# Designing an antibody against a Lactobacillus epimerase/dehydratase

The target is an NAD-dependent epimerase/dehydratase family protein from Lactobacillus paragasseri, possibly just one domain of it.

Target sequence: MRVLVIGGAGYIGSHAVRKLIEKGNDVVVLDSLYTGHRKAVDKKAKFYQGDIEDTNLVSKILRDENIDAVMHFAAY

Starting antibody Fv, numbered sequentially along each chain: VH: EVQLVESGGGLVQPGGSLRLSCAASGFPNHPWRDNWVRQAPGKGLEWVSYIIIPGKRIYYADSVKGRFTISRDNAKNSLYLQMNSLRAEDTAVYYCARGFVFVLFPDNDDDLNYWGQGTLVTVSS VL: DIVMTQSPLSLPVTPGEPASISCRSSQSLYLNEEFDLLDWYLQKPGQSPQLLIYLGSNRFSGVPDRFSGSGSGTDFTLKISRVEAEDVGVYYCMQNLKPNTFGQGTRLEIK

Here is the predicted structure of the unmutated complex.
């Protein structure tokens, strides 16, 4: 499964990213890095820096990355 | 307030065509998965198709592949199901349903799943 | 495709007593350690389906806390700690992994 994790560089989101990868999923991360940390993101995940409010970026990611599922972690 | 309203159901002969519509209103502008789910009289729920919004990921149940086409008009915020080569076994109430694709929100989950009231399609001679 | 098997298909219950509904998938629905791609729905008589439980064990907003979901991987359970008259209807599990499949439904009735 190909999963977009919004907020995936934050405390909760980066843990979810790692576990998704461990279970054999392909992961794409979108994070603004306002509170999140780039180094917290598993290197196997494809990373986009941006804000969830950027609807054009989100739409492009959903199309270009063939996303099956979205996990959304609000800023923690 | 959020709403999903199906329309376009009716009586059609075997081999005929029908187009269902689902008008969505009051929804925030963020990623959604739109579904068609049907229920034959006295039977259980059967998933028919979904489309991921705003993407182009589309899936069909094997029972409808090649006969049904899901589509969306983003400007009208409307979901469609074009049903061709209809059979008696396609007789059902057809629901549209909208929800997040496996989304967890820490604050609330109010937008995870919405269902319309359904529209009846009868395929009979 | 993923087959969802519910048990029992008919469940008569005395009001105030517990109920338990089983759902088994032909493939693991595991998303990660915390979530499985398994939802539970209730269809009350004459109504559209309504979400009860999502991602295996998360109770949807407004659903009473007498409802709980448990299990992981291939085996899932919906529990109602004390059945009330308003709980009558057909309960469905549904997998969200590939693409979607409902179980056959479990009809809960007051006996």
């Amino acid at each position: 499964m190909r999963v977009l994790v919004i907020g995936g560089a934050g405390y909760i989101g980066s843990h979810a990213v790692r576990k998704l990868i461990e279970k054999g999923n392909d992961v794409v991360v979108l994070d603004s890095l306002y509170t999140g940390h780039r180094k917290a993101v598993d290197k196997k995940a494809k990373f986009y820096q941006g804000d969830i409010e950027d609807t054009n970026l989100v739409s492009k990611i959903l199309r270009d990355e063939n996303i099956d599922a979205v996990m959304h972690f609000a800023a923690y | 307030e959020v709403q999903l309203v199906e329309s376009g159901g009716g009586l059609v002969q075997p081999g005929g065509s029908l187009r269902l519509s689902c008008a969505a209103s009051g929804f925030p502008n963020h990623p959604w998965r739109d579904n068609w789910v049907r229920q034959a009289p006295g039977k259980g729920l059967e998933w028919v198709s979904y489309i991921i919004i705003p993407g182009k990921r589309i899936y069909y149940a094997d029972s409808v592949k090649g006969r049904f086409t899901i589509s969306r008009d983003n400007a009208k915020n409307s979901l469609y199901l074009q049903m061709n080569s209809l059979r008696a076994e396609d007789t059902a109430v057809y629901y549209c349903a909208r929800g997040f694709v496996f989304v967890l929100f820490p604050d609330n989950d109010d937008d995870l799943n919405y269902w319309g009231q359904g529209t009846l399609v009868t395929v009979s001679s | 495709d993923i087959v969802m098997t519910q048990s029992p298909l008919s469940l008569p219950v005395t009001p105030g007593e517990p109920a338990s509904i089983s759902c088994r998938s032909s493939q693991s629905l595991y998303l990660n350690e915390e979530f499985d791609l398994l939802d539970w729905y209730l269809q009350k008589p004459g109504q559209s389906p309504q979400l009860l439980i999502y991602l295996g064990s998360n109770r949807f907003s407004g659903v009473p806390d007498r409802f709980s979901g448990s299990g992981s991987g291939t085996d899932f359970t919906l529990k109602i700690s004390r059945v009330e008259a308003e709980d009558v209807g057909v309960y469905y599990c549904m997998q969200n992994l590939k693409p979607n499949t409902f179980g056959q439904g479990t009809r809960l009735e007051i006996k």

Every structure and outcome here is a computer prediction, untested by experiment.

## Round 1: heavy P54S + F105M

We begin with heavy P54S in CDR-H2 and F105M in CDR-H3. The starting design has no reliable placement on the target, so neither old residue has known contacts.

The pair ranks better and becomes our baseline. Heavy S54 rests against target R63 and hydrogen-bonds to N66, while heavy M105 grazes target H72 and A74. Serine offers hydrogen-bonding groups that proline lacks, which may help, but either change could be responsible.

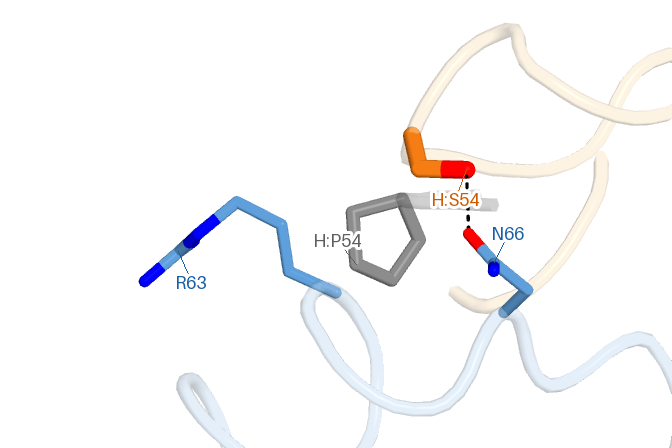
Heavy P54S near target R63 and N66, with the old binder laid onto the new pose, the old side chain gray, the new orange and the target blue. Dashes in these pictures mark polar contacts in a single prediction; the text goes by what most predictions agree on, which may be fewer bonds.

## Round 2: heavy R33T + Y59K

Heavy R33, in CDR-H1, hydrogen-bonds to the backbone of target D68, a loop residue that heavy Y59, in CDR-H2, only brushes.

This variant ranks far worse, and its placement becomes uncertain. Threonine may be too short to reach D68, though we cannot separate that from replacing the tyrosine.

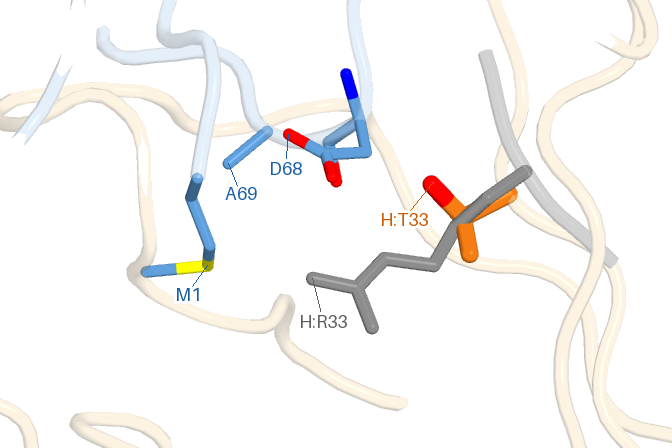
Heavy R33T near target M1, D68 and A69, with the variant laid onto the earlier pose.

## Round 3: heavy V101L + light E33D

Heavy V101, in CDR-H3, lightly touches target strand residues A69 and V70. Light E33, in CDR-L1, has no lasting contact.

The ranking hardly moves, so we keep the baseline. Heavy L101 sits against target A69, and light D33 and N32 reach target K19. However, heavy H30 leaves target S59 and heavy F102 leaves M71, so gains and losses may cancel.

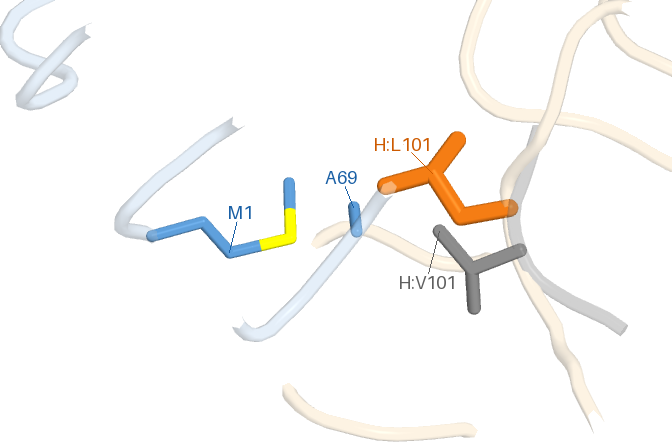
Heavy V101L beside target M1 and A69.

## Round 4: heavy L104Y + light N32S

Heavy L104, in CDR-H3, lies against target F73. Light N32, in CDR-L1, skims target H15 and A16.

Together they rank better, and we carry both forward. Heavy Y104 now meets target H72, while light S32 holds no steady contact. Heavy I53 also settles against target R63, and heavy V101 against A69. An aromatic ring plausibly suits the histidine, but this round does not isolate it.

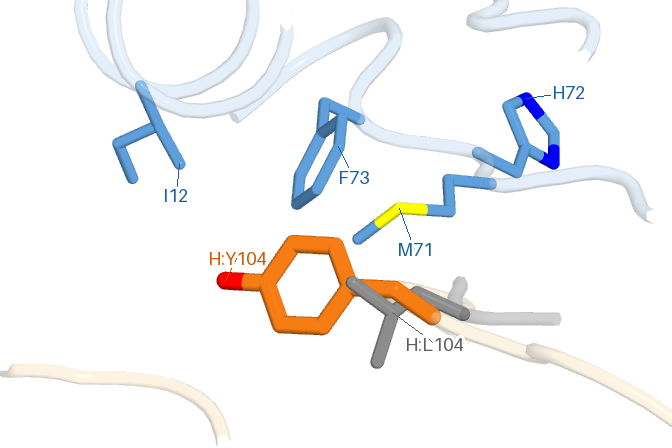
Heavy L104Y with target I12, H72, M71 and F73.

## Round 5: heavy H30D + D107G

Heavy H30, in CDR-H1, lies along a target helix, touching T55, V58, S59 and L62 and hydrogen-bonding to the T55 backbone. Heavy D107, in CDR-H3, has no regular partner.

The result ranks about the same, and neither change stays. Heavy D30 hydrogen-bonds to target S59 and forms a salt bridge with R63, while heavy G107 stays free. Light E33 also pairs with target K19. The new polar contacts may merely offset the histidine's broader packing.

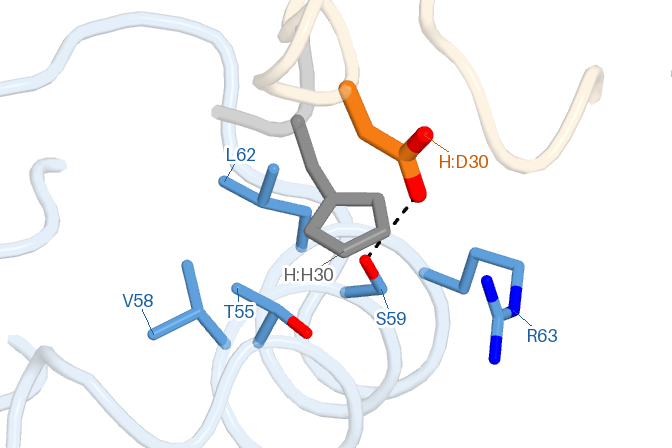
Heavy H30D beside target T55, V58, S59, L62 and R63.

## Round 6: heavy R57K

Heavy R57, in CDR-H2, leans on target N66, hydrogen-bonds to its backbone and forms a salt bridge with D68.

Lysine ranks worse, so arginine stays. Heavy K57 keeps both polar interactions but loses the packing on target N66, and heavy I53 slips off target R63. In this setting, arginine's broad tip may give a snugger fit.

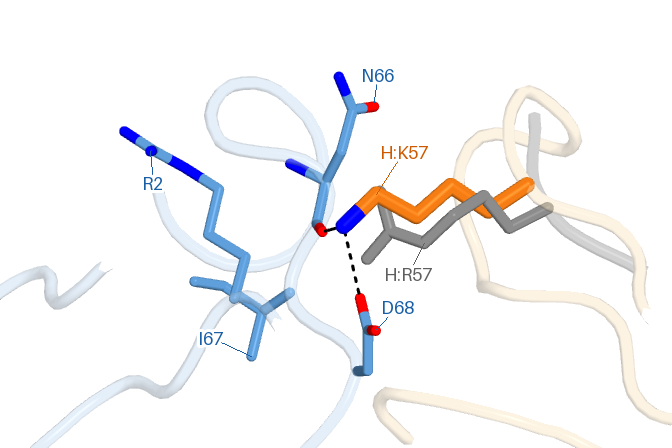
Heavy R57K with target R2, N66, I67 and D68.

## Round 7: heavy P31Q + R33Q

In the current baseline, these CDR-H1 residues make only glancing contacts, heavy P31 with target L62 and heavy R33 with target D68.

We get a design that ranks worse and set it aside. Both glutamines make the same faint contacts, so the interface offers no explanation. Losing proline's rigidity or a positive charge near target D68 might matter.

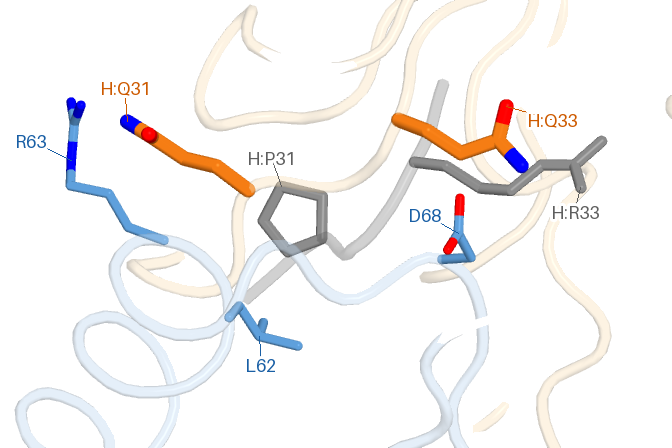
Heavy P31Q + R33Q near target L62, R63 and D68.

## Round 8: heavy S54G + F102L

Heavy S54 contacts target R63 and hydrogen-bonds to N66. Heavy F102, in CDR-H3, just reaches target V70.

This pair ranks far worse, with no dependable pose. Glycine removes the hydroxyl and may loosen CDR-H2, while leucine removes a ring that may support CDR-H3. Either could be the cause.

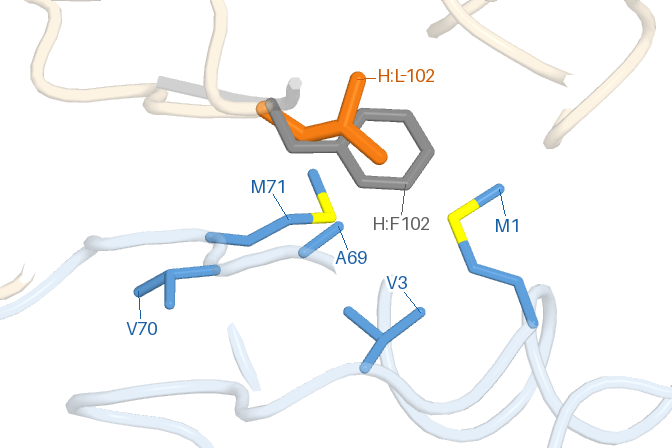
Heavy F102L near target M1, V3, A69, V70 and M71.

## Round 9: heavy Y50I + Y104N

Heavy Y50, in CDR-H2, hydrogen-bonds to target D68, and heavy Y104 rests on target H72.

Replacing both tyrosines ranks far worse and leaves the docking unresolved. Isoleucine cannot make the side-chain hydrogen bond, and asparagine offers less packing surface than tyrosine or the earlier leucine. Both losses may contribute.

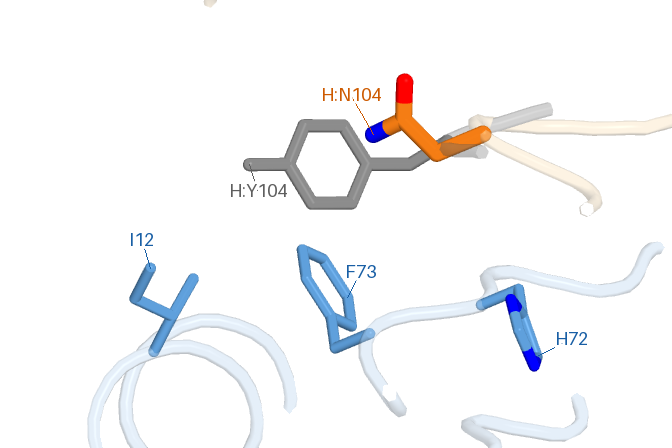
Heavy Y104N near target I12, H72 and F73.

## Round 10: heavy R57L + P106F

Heavy R57 engages target N66 and D68, while heavy P106, in CDR-H3, has no consistent contact.

The variant ranks far worse, and no convincing complex emerges. Leucine cannot form a salt bridge with target D68, a likely cost, although phenylalanine could also disturb CDR-H3.

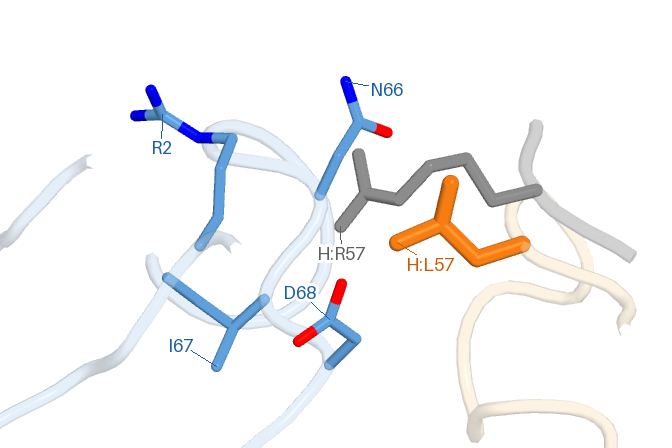
Heavy R57L with target R2, N66, I67 and D68.

## Round 11: heavy H30D + R57K

Now we combine two familiar changes. Heavy H30 still covers the target helix from T55 to L62, and heavy R57 still holds target N66 and D68.

The combination ranks better and becomes the baseline. Heavy D30 hydrogen-bonds to target S59 and pairs with R63. Heavy K57 packs against target D68 and keeps the salt bridge, and heavy R33 gains a hydrogen bond to the D68 backbone. Neither change came out ahead earlier, so their effects appear to depend on context, perhaps through a small shift in seating.

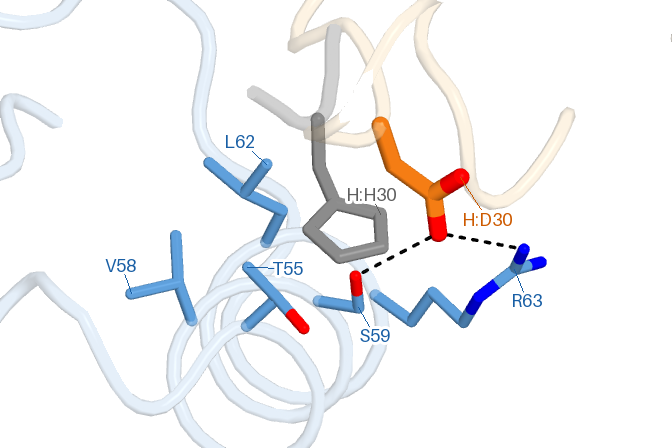
Heavy H30D along target T55, V58, S59, L62 and R63.

## Round 12: heavy K57N

Heavy K57 lies against target D68 and complements its charge.

Asparagine ranks far worse, and we retain lysine. Heavy N57 hydrogen-bonds to target D68 and the N66 backbone, but the salt bridge disappears. Heavy D30 also loses its bond to target S59, and heavy S54 leaves R63. New contacts form elsewhere, yet neutral hydrogen bonds seem unable to replace this positive charge, which fits the leucine result too.

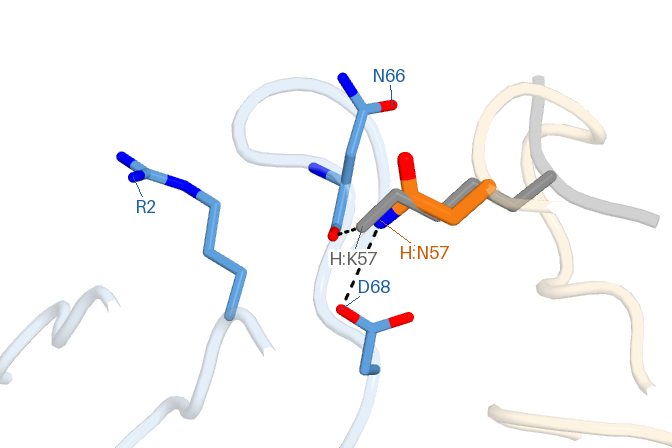
Heavy K57N with target R2, N66 and D68.

## Round 13: light E33D

Light E33 now forms a salt bridge with K19, on a target helix.

On its own, aspartate ranks better, and we adopt it. Light D33 keeps the bridge and also packs against target K19, so the shorter acid probably fits more closely. In round 3 it had a different background and a companion change, which may explain why no benefit showed.

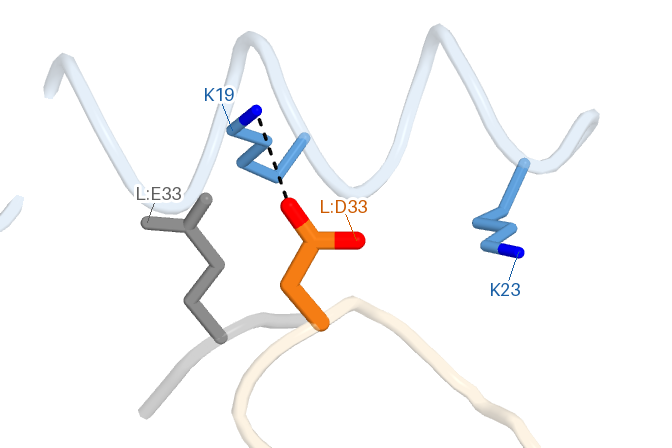
Light E33D beside target K19 and K23.

## Round 14: heavy P106G + light L31W

Heavy P106 now touches target H72. Light L31, in CDR-L1, contacts target L20 and hydrogen-bonds through its backbone to N25.

This design ranks better and takes over as the baseline. Light W31 spreads across target M1, V3, L20, A69 and M71 and hydrogen-bonds to N25. Heavy G106 has no stable contact. Heavy W32 and R33 gain packing on target I67 and D68, respectively, while light D33 loses its salt bridge. Tryptophan covering a hydrophobic patch is the likeliest explanation, though glycine's flexibility may contribute.

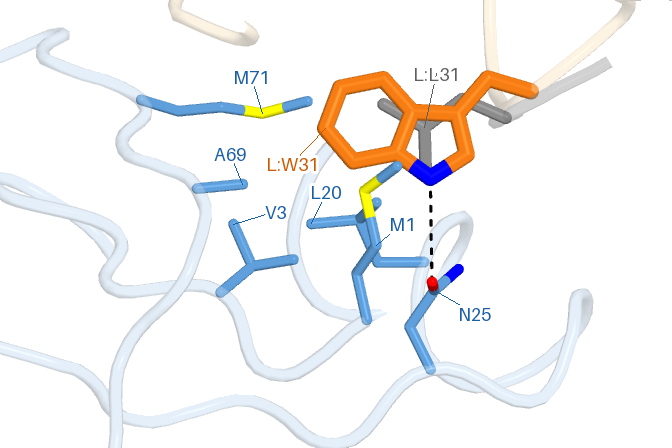
Light L31W among target M1, V3, L20, N25, A69 and M71.

## Round 15: heavy V101K + light L37M

Heavy V101 sits against target M1 and A69 and shares a backbone hydrogen bond with V70. Light L37, in CDR-L1, also touches target M1.

These changes rank far worse, so we drop them. Heavy K101 keeps the packing but loses the backbone bond, and light M37 lets go of target M1. Heavy W32 and R33 also lose their packing around target D68. A charge may sit poorly in this nonpolar spot, where leucine seemed tolerated, but the light-chain change could share the blame.

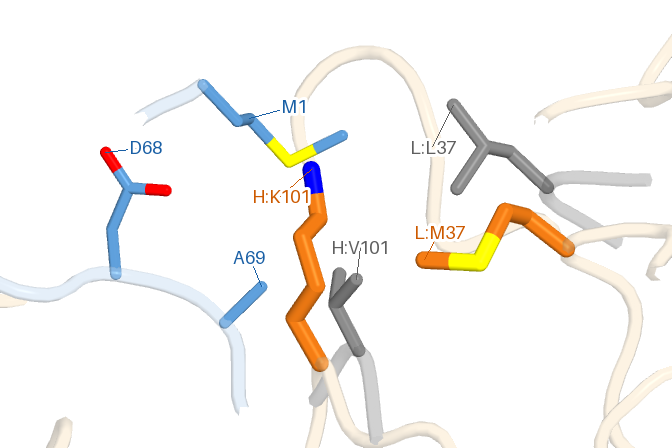
Heavy V101K + light L37M near target M1, D68 and A69.

## What this target wants

The best design comes from round 14. It ranks far better than the start and has a confidently predicted interface. It carries heavy H30D + P54S + R57K + L104Y + F105M + P106G and light L31W + N32S + E33D.

Final sequences: VH: EVQLVESGGGLVQPGGSLRLSCAASGFPNDPWRDNWVRQAPGKGLEWVSYIIISGKKIYYADSVKGRFTISRDNAKNSLYLQMNSLRAEDTAVYYCARGFVFVYMGDNDDDLNYWGQGTLVTVSS VL: DIVMTQSPLSLPVTPGEPASISCRSSQSLYWSDEFDLLDWYLQKPGQSPQLLIYLGSNRFSGVPDRFSGSGSGTDFTLKISRVEAEDVGVYYCMQNLKPNTFGQGTRLEIK

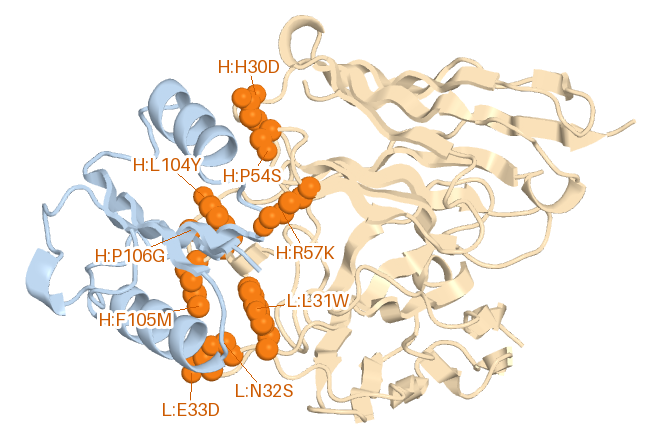
The final complex, with the target pale blue, the binder pale orange and side chains that differ from the start as orange spheres.

The predictions favor positive charge beside target D68, from heavy K57 and probably R33, with heavy W32 packing nearby. They favor small polar side chains at heavy 54 and 30, where serine bonds to target N66 and aspartate, introduced together with K57, bonds to S59.

Along the target strand, heavy V101, V103 and M105 make backbone hydrogen bonds with V70 and H72. The models prefer a nonpolar residue at heavy 101 and tyrosine at heavy 104, against target H72. In the light chain, they favor a large aromatic at 31, over the hydrophobic patch around target L20 and M71, and a short acid at 33, beside target K19.

The predictions argue most clearly against removing the charge at heavy 57. Replacing heavy R33, removing the hydroxyls or rings at heavy 50, 54, 102 and 104, and charging heavy 101 also look risky, although those warnings all come from paired changes.